The target was a 3-hydroxyacyl-CoA dehydrogenase NAD binding domain-containing protein from leotiomyceta: MSLSAIKTVGVIGTGVIGSSWIALFLSKGLRVIVTDPNPEAPEKLSKFLADVWPSLERNGPERLEFKRKLFARLDQRTPADTVICSSSSGIPSSQFISECQRHPERILIGHPFNPPHVVPLVEVVPHPGTEPKHVMKAMEFYRSLGREPVLVAEECPGFVGNRLQGALLCEAYSLVSRGVISASDLDLVMTSALGLRWALTGPLTTNSLGAGGSFHALLKHLGPAMVEWREDMDKHRFNFKANEVASLVERVEKLEETLDVRDLQRKRDAALIELLKMKAQAGFH

The starting design was a 66-residue minibinder: MKTRTFDYPYKDEDGKIRVGKYIYQQVDDDLIDPDSETLLFREDKDDTPEEQIEFWKNLFESIFGK

A model of the two together, with the target as the first chain:
């Protein structure tokens, strides 16, 4: 299978994610055919593309019943050799293909992280009936665009990236709302240590390096302490109750008062692009 | 269905200005969810660029046209 064989892509929807995908595809020389029922979509898309990689904001939650109707129609009317990749961030495809009577085996998730033209990860999430050849084709397509596709072999809530982020954020919310650490210092823990190293070597590799290359030795050494930490985390879990949210918001708003959000987003995205270049030159993934 | 072709100047990864093109195909169907974008792709079967464009135009007309 040749990745050079995919030179034209169809895009349904020109919202936040779709516009970012289109920008990426055009920058790689692909031909893009686009459709959206919003009569203002062509002008909004042109303005987005002219602003050159602006930060994007998600609109509202995904609607399962809408997805079921759309995918039943796509399955009915799209030739069998055409891969259909939903950019869904939270609904696995097994939940919206129940009415796909023809070829559901070519339907899967390709979940990008916002903005998809800067952040390279794409979670490729098949359902139990997705054929391996379509998974491989999607993986190769995303990689040919300079993305980093990863296979999420089993569907689960939040897939992998959002699930890990949720676990981290819930603990961060607990620590900040209880006053263990300030919001700004929590962010420094991430940007000055954990996140800094994880941008180069992931958490499992970093653990192995810290234990002289023996992950098994790390688990034997740290396992008992981690059980105790988890037990304490369970006792102090952030449950999104009104008083917990109020305490957290009050503390985060002090941090927010110091932020120029648009400037920070532009600086971060530019820095991410340079970091990705440096990682490639240094032989990091 | 009415189509519009757009020229899009952009900077590539080397900083050079290039002109890309995209074809916008206007639909009157309300099934498209802009927050849940869907990508369709298939292998090029030795089609010319013009044959690919015609395929995709006809496909979207079949899916969304009335």
């Amino acid at each position: 299978m040749s990745l050079s064989a995919i030179k034209t892509v169809g895009v349904i929807g020109t919202g936040v994610i779709g516009s970012s995908w289109i920008a990426l595809f055009l920058s790689k020389g692909l031909r893009v055919i686009v459709t959206d029922p919003n009569p203002e979509a062509p002008e909004k898309l042109s303005k987005f593309l002219a602003d050159v990689w602006p930060s994007l904001e998600r609109n509202g939650p995904e609607r399962l019943e809408f997805k079921r109707k759309l995918f039943a129609r796509l399955d009915q009317r799209t030739p069998a050799d055409t891969v259909i990749c939903s950019s869904s961030s939270g609904i696995p495809s097994s939940q919206f293909i129940s009415e796909c009577q023809r070829h559901p085996e070519r339907i899967l998730i390709g979940h990008p992280f916002n903005p998809p033209h800067v952040v390279p990860l794409v979670e490729v999430v098949p359902h139990p009936g997705t054929e391996p050849k379509h998974v491989m084709k999607a993986m190769e397509f995303y990689r040919s665009l300079g993305r980093e596709p990863v296979l999420v072999a089993e569907e689960c809530p939040g897939f992998v990236g959002n699930r890990l982020q949720g676990a981290l954020l819930c603990e961060a919310y607990s620590l900040v709302s209880r006053g263990v650490i300030s919001a700004s210092d929590l962010d420094l823990v991430m940007t000055s240590a954990l996140g800094l190293r994880w941008a180069l070597t992931g958490p499992l590799t970093t653990n192995s390096l810290g234990a002289g290359g023996s992950f098994h030795a790390l688990l034997k050494h740290l396992g008992p302490a981690m059980v105790e930490w988890r037990e304490d985390m369970d006792k102090h879990r952030f449950n999104f109750k009104a008083n917990e949210v109020a305490s957290l918001v009050e503390r985060v708003e002090k941090l927010e008062e110091t932020l120029d959000v648009r400037d920070l987003q532009r600086k971060r995205d530019a820095a991410l692009i340079e970091l990705l270049k440096m990682k490639a030159q240094a032989g990091f993934h | 269905m009415k189509t519009r072709t757009f020229d899009y100047p952009y900077k590539d990864e080397d900083g050079k200005i290039r002109v890309g093109k995209y074809i916008y195909q206007q639909v009157d169907d309300d099934l498209i969810d802009p927050d849940s974008e869907t990508l369709l792709f298939r292998e090029d079967k030795d089609d010319t660029p013009e044959e690919q464009i015609e395929f995709w135009k006809n496909l979207f007309e079949s899916i969304f046209g009335k």

The site centred on the target's β-strands. The binder's second strand paired with target Val32 and Val34, and its third ran between target Gly10–Ile12 and Val83–Cys85. The binder's helix laid hydrophobic side chains over target Ile12 and Ile33, while its loops reached charged residues nearby. All structures and outcomes here are computed predictions, with no affinity measurements behind them. Each round made swaps in the template, the best design up to that point.

## Round 1: Ile32Met and Phe55His

Swapping Ile32Met and Phe55His together left predicted affinity about the same. Methionine lay against target Ile12 and Pro37 as isoleucine had. In the binder's helix, histidine only grazed target Pro79, where phenylalanine had rested, suggesting that this contact contributed little.

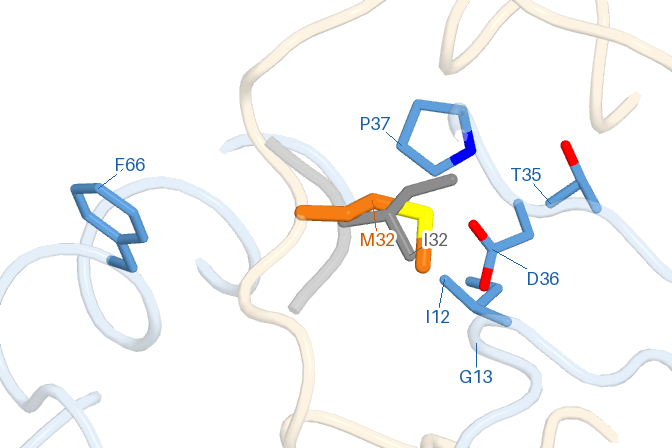
Ile32Met is shown near target Ile12 and Pro37, with the old side chain gray, the new one orange and target residues blue. Throughout, dashed lines are the polar contacts of just the one model drawn; the discussion ignores those that don't recur across predictions.

## Round 2: Leu40Tyr

With Leu40Tyr, the modelled interface deteriorated, and the swap was dropped. Leucine, in the binder's third strand, had paired its backbone with target Gly10 and nestled against target Ile12 and Ile84. The variant could not be placed reliably, so its contacts are unknown. A larger, polar-tipped ring plausibly did not fit this hydrophobic space.

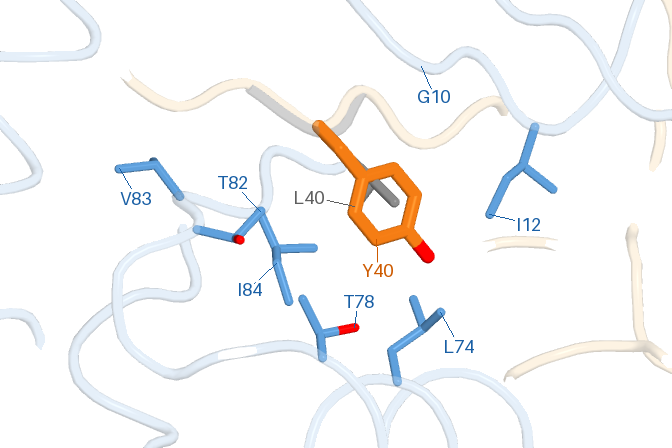
Leu40Tyr is shown among target Gly10, Ile12, Leu74 and Ile84.

## Round 3: Pro34Ile

The predicted effect of Pro34Ile was neutral. The loop proline had made a backbone hydrogen bond with target Gly15, whereas isoleucine found no lasting partner. That bond therefore appeared dispensable.

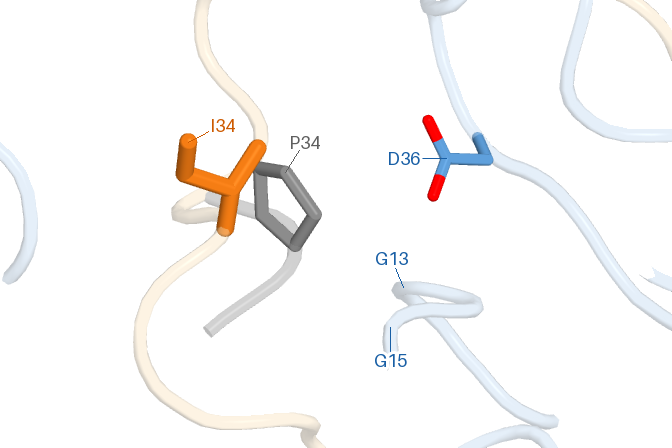
Pro34Ile is shown beside target Gly13, Gly15 and Asp36.

## Round 4: Gln25Glu

Gln25Glu made no appreciable difference to predicted affinity. Both residues bonded to target Val34 and Thr35 through the backbone of the binder's second strand, which probably explains why a new side-chain charge was tolerated.

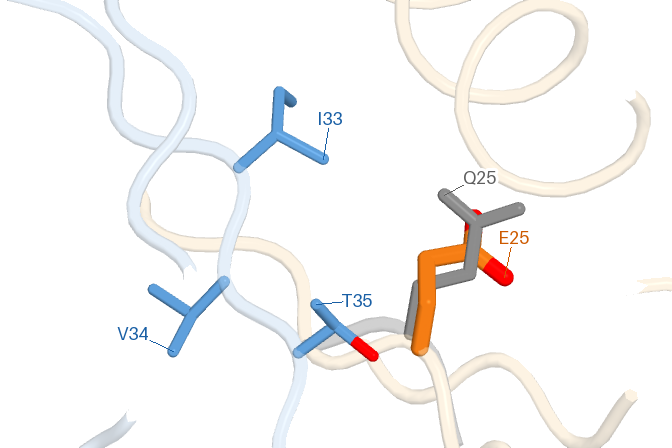
Gln25Glu is shown alongside target Ile33, Val34 and Thr35.

## Round 5: Arg42Lys

After Arg42Lys, the modelled interface was neither better nor worse. Lysine still touched target Asp81 but lacked the loop arginine's salt bridge to it and its contact with target Thr82. Binder Gln52 gained hydrogen bonds to target Thr8 and Arg31, possibly offsetting the loss.

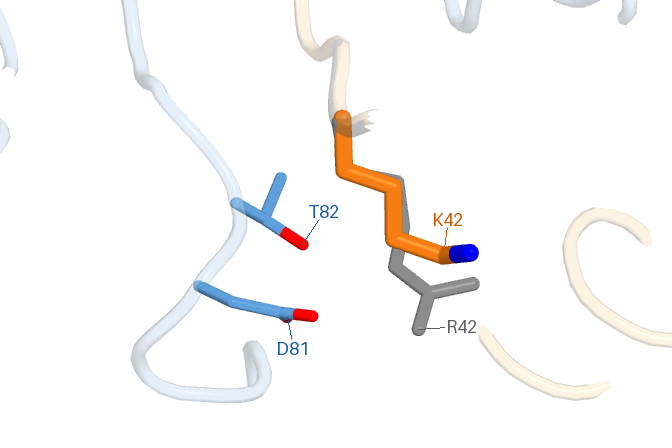
Arg42Lys is shown with target Asp81 and Thr82.

## Round 6: Glu37Gln and Leu39Pro

Predicted affinity held steady with Glu37Gln and Leu39Pro. In the binder's loop, glutamine retained glutamate's hydrogen bonds to the backbone of target Ile17 and Gly18, though not Gly15. In the third strand, proline lost leucine's contact with target Val11 but still met Trp21 and Phe25 and paired with Cys85. Proline often disrupts strands, so these surviving contacts may explain the tolerance.

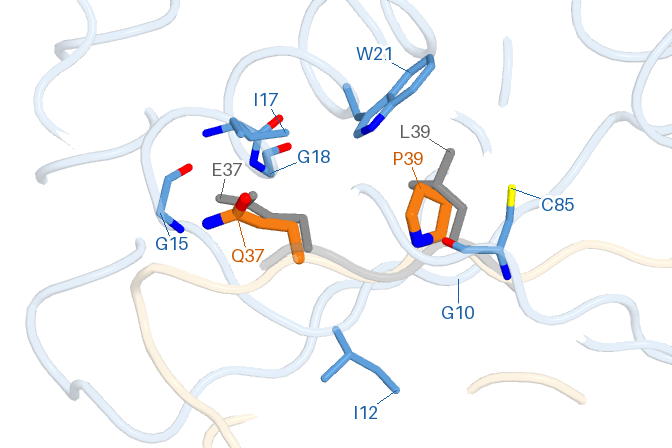
Glu37Gln and Leu39Pro are shown with target Ile17, Gly18, Trp21 and Cys85.

## Round 7: Pro34Leu

Pro34Leu was not expected to alter affinity. Leucine exchanged proline's backbone bond to target Gly15 for packing against target Asp36 and Pro37. Together with round 3, this suggested a permissive loop position.

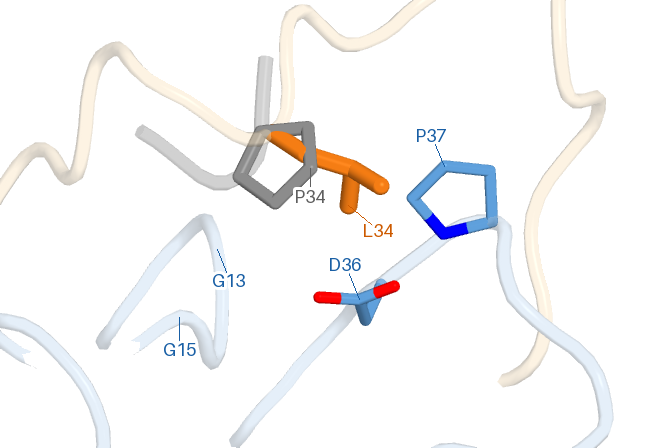
Pro34Leu is shown near target Gly15, Asp36 and Pro37.

## Round 8: Asp44Thr

Asp44Thr had a negligible predicted effect, so the starting design remained the template. Threonine preserved this loop's backbone pairing with target Ala5 and added hydrogen bonds to the backbone of target Ala5 and Lys7. Such bonds may gain little because they replace bonds to water.

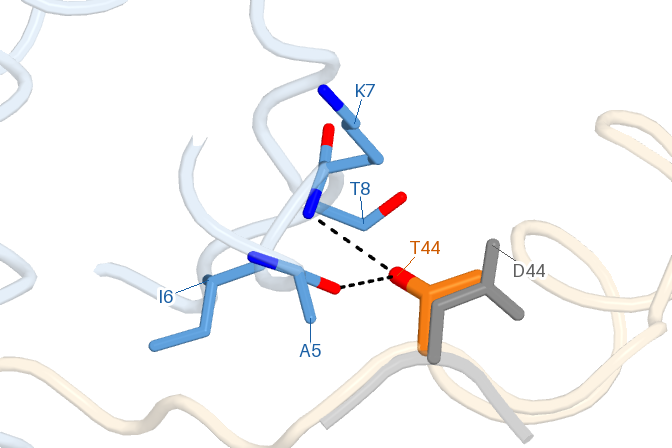
Asp44Thr is shown beside target Ala5, Ile6, Lys7 and Thr8.

## Round 9: Glu37Pro

With Glu37Pro, predicted affinity increased, and the variant became the template. Glutamate had hydrogen-bonded to the backbone of target Gly15, Ile17 and Gly18, where a glycine-rich loop enters a helix. Proline gave up those bonds but stayed against target Gly13, Ile17 and Gly18, kept the backbone bonds to target Ser87 and now packed against it too.

Its ring may have fixed the binder's loop in a suitable shape. Removing the charge seems an insufficient explanation, since glutamine brought no gain in round 6, albeit alongside another swap.

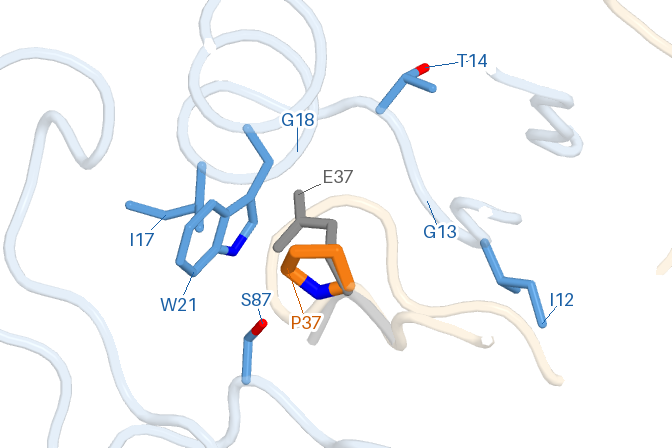
Glu37Pro is shown among target Gly13, Ile17, Gly18 and Ser87.

## Round 10: Tyr22Ile and Pro37Gln

Combining Tyr22Ile with Pro37Gln was expected to reduce affinity, and neither was kept. In the second strand, isoleucine retained target Leu26 and Leu45 and reached target Ile22 and Val34, but lost tyrosine's contacts with target Val32 and Leu49 and its hydrogen bond to Ser46. Glutamine lost proline's packing and a backbone bond at target Ser87. Either the smaller side chain at 22 or the freer loop at 37 could have been responsible.

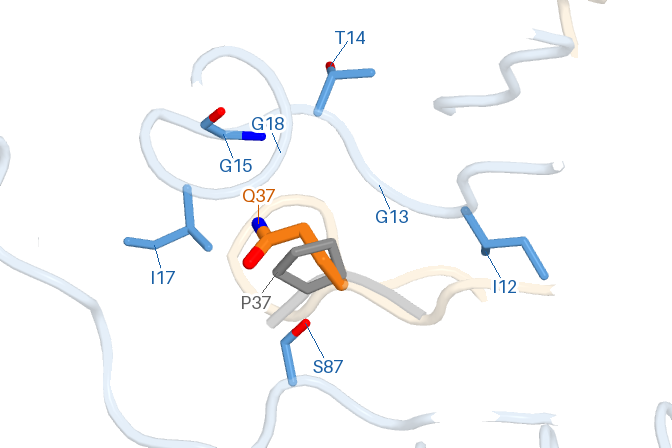
Pro37Gln is shown among target Gly13, Ile17, Gly18 and Ser87.

## Round 11: Tyr10Val and Phe55Tyr

Tyr10Val with Phe55Tyr produced a modelled interface on a par with the template's. In the first strand, valine kept tyrosine's contact with target Ser27 and added Leu26, so a ring seemed unnecessary there. At binder position 55, tyrosine only brushed target Pro79 and Thr82, loosening phenylalanine's contact much as histidine had.

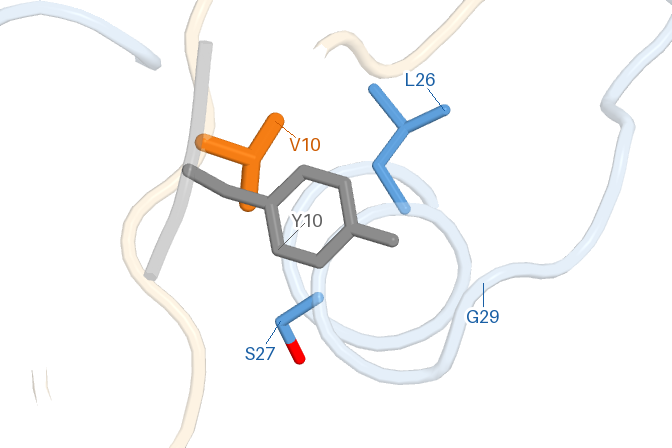
Tyr10Val is shown near target Leu26, Ser27 and Gly29.

## Round 12: Asp29Val

Asp29Val scarcely moved predicted affinity. The loop's salt bridge to target Arg73 disappeared, and valine made only glancing contact there. Binder Leu31 settled against that arginine, which may have compensated.

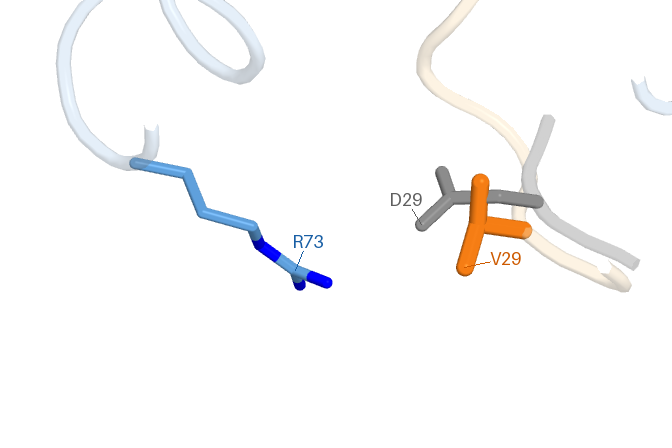
Asp29Val is shown with target Arg73.

## Round 13: Lys45Thr

For Lys45Thr, the predicted effect was neutral. Lysine had formed a salt bridge with target Asp81, while threonine had no consistent contact. As in rounds 5 and 12, a loop salt bridge appeared expendable, perhaps because water screens such charges.

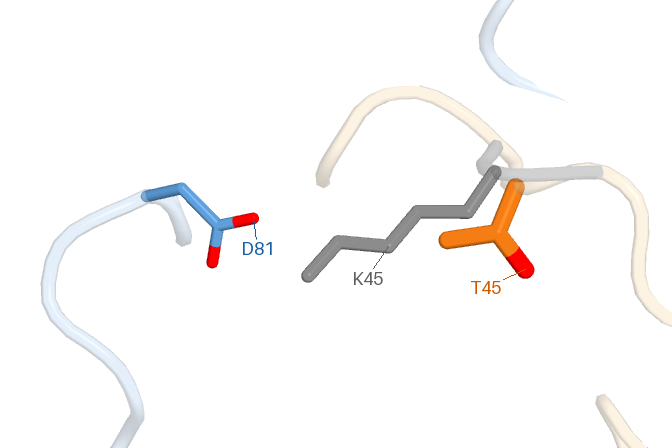
Lys45Thr is shown with target Asp81.

## Round 14: Tyr8Phe and Tyr10Phe

Tyr8Phe and Tyr10Phe together left predicted affinity essentially unchanged. Binder Phe8 covered target Leu26 and Leu49 as tyrosine had, and binder Phe10 kept target Ser27 while adding Leu26. Neither first-strand hydroxyl was bonding to the target in the template, so there was probably little to lose.

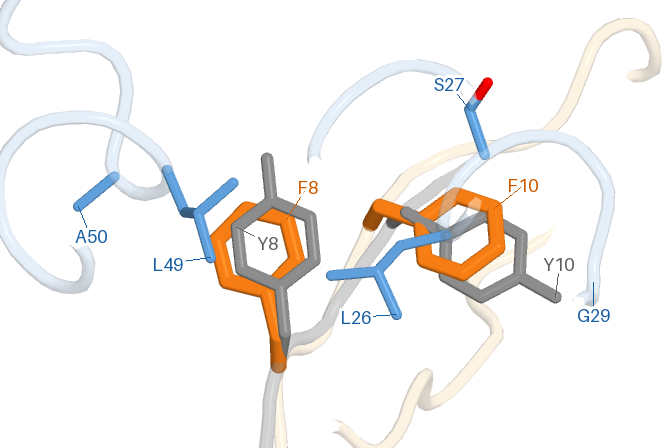
Tyr8Phe and Tyr10Phe are shown beside target Leu26, Ser27 and Leu49.

## Round 15: Val27Ser and Glu43Asp

With Val27Ser and Glu43Asp, the modelled interface improved, and both loop swaps entered the template. Serine, like valine, merely skimmed target Thr35–Pro37. Aspartate stayed against target Ala5 and formed a salt bridge with target Lys137, which glutamate had only touched.

The shorter acid may have positioned its charge better, or serine may have suited a largely unburied position; the swaps were not tested separately. Binder Gln52 also gained bonds to target Thr8 and Arg31, although these had appeared in round 5 without a net benefit.

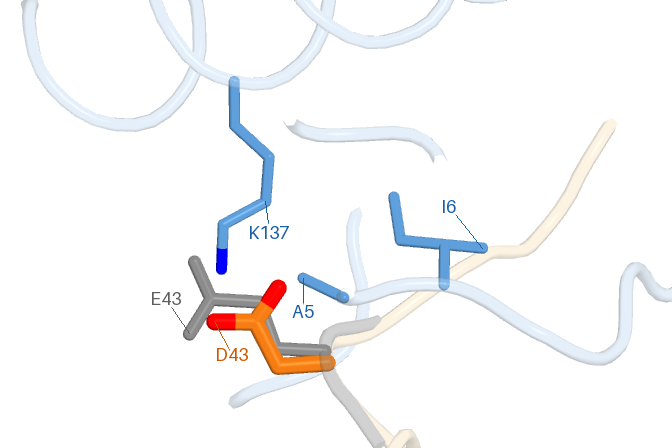
Glu43Asp is shown with target Ala5, Ile6 and Lys137.

## Round 16: Gly20Thr

Gly20Thr was expected to enhance affinity and was carried forward. Glycine, in the second strand, had made no stable contact. Threonine fitted against target Leu26, Gly29 and Leu30 and hydrogen-bonded to the Leu30 backbone. It probably filled vacant space at the end of a target helix, and its β-branched side chain may also have steadied the binder's strand.

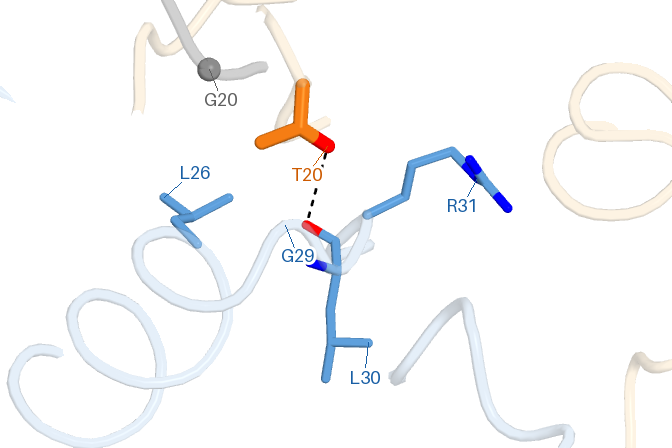
Gly20Thr is shown beside target Leu26, Gly29, Leu30 and Arg31.

## The final design

The best design combined Gly20Thr, Val27Ser, Glu37Pro and Glu43Asp, and its predicted affinity was far higher than at the start, with a confidently modelled interface.

Its sequence was: MKTRTFDYPYKDEDGKIRVTKYIYQQSDDDLIDPDSPTLLFRDDKDDTPEEQIEFWKNLFESIFGK

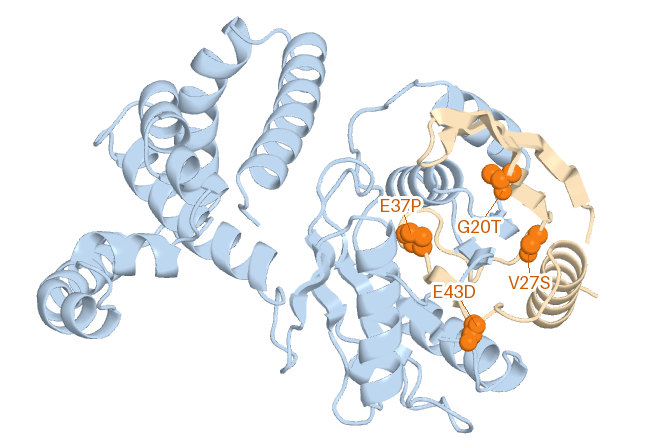
The final complex is shown with the target pale blue, the binder pale orange and the side chains that differ from the start as orange spheres.

## What this target wants

The predictions favored a binder that paired its strands with the target's and covered the neighboring hydrophobic surfaces. Binder Tyr22, Ile23, Tyr24, Leu39, Leu40 and Phe41 supplied much of that packing, along with Trp56, Phe60 and Phe64 in the helix, although most were never varied. On this framework, the models preferred a rigid proline at binder position 37, a small hydrogen-bonding threonine at 20, and serine at 27 combined with aspartate at 43. That aspartate's salt bridge was absent from the final model, so it should not be assumed essential.

The predictions argued against a bulky tyrosine at binder position 40 and against combining isoleucine at 22 with glutamine at 37. The swaps tried at binder positions 8, 10, 25, 29, 32, 34, 39, 42, 44, 45 and 55 were tolerated, alone or in pairs, but offered no predicted gain.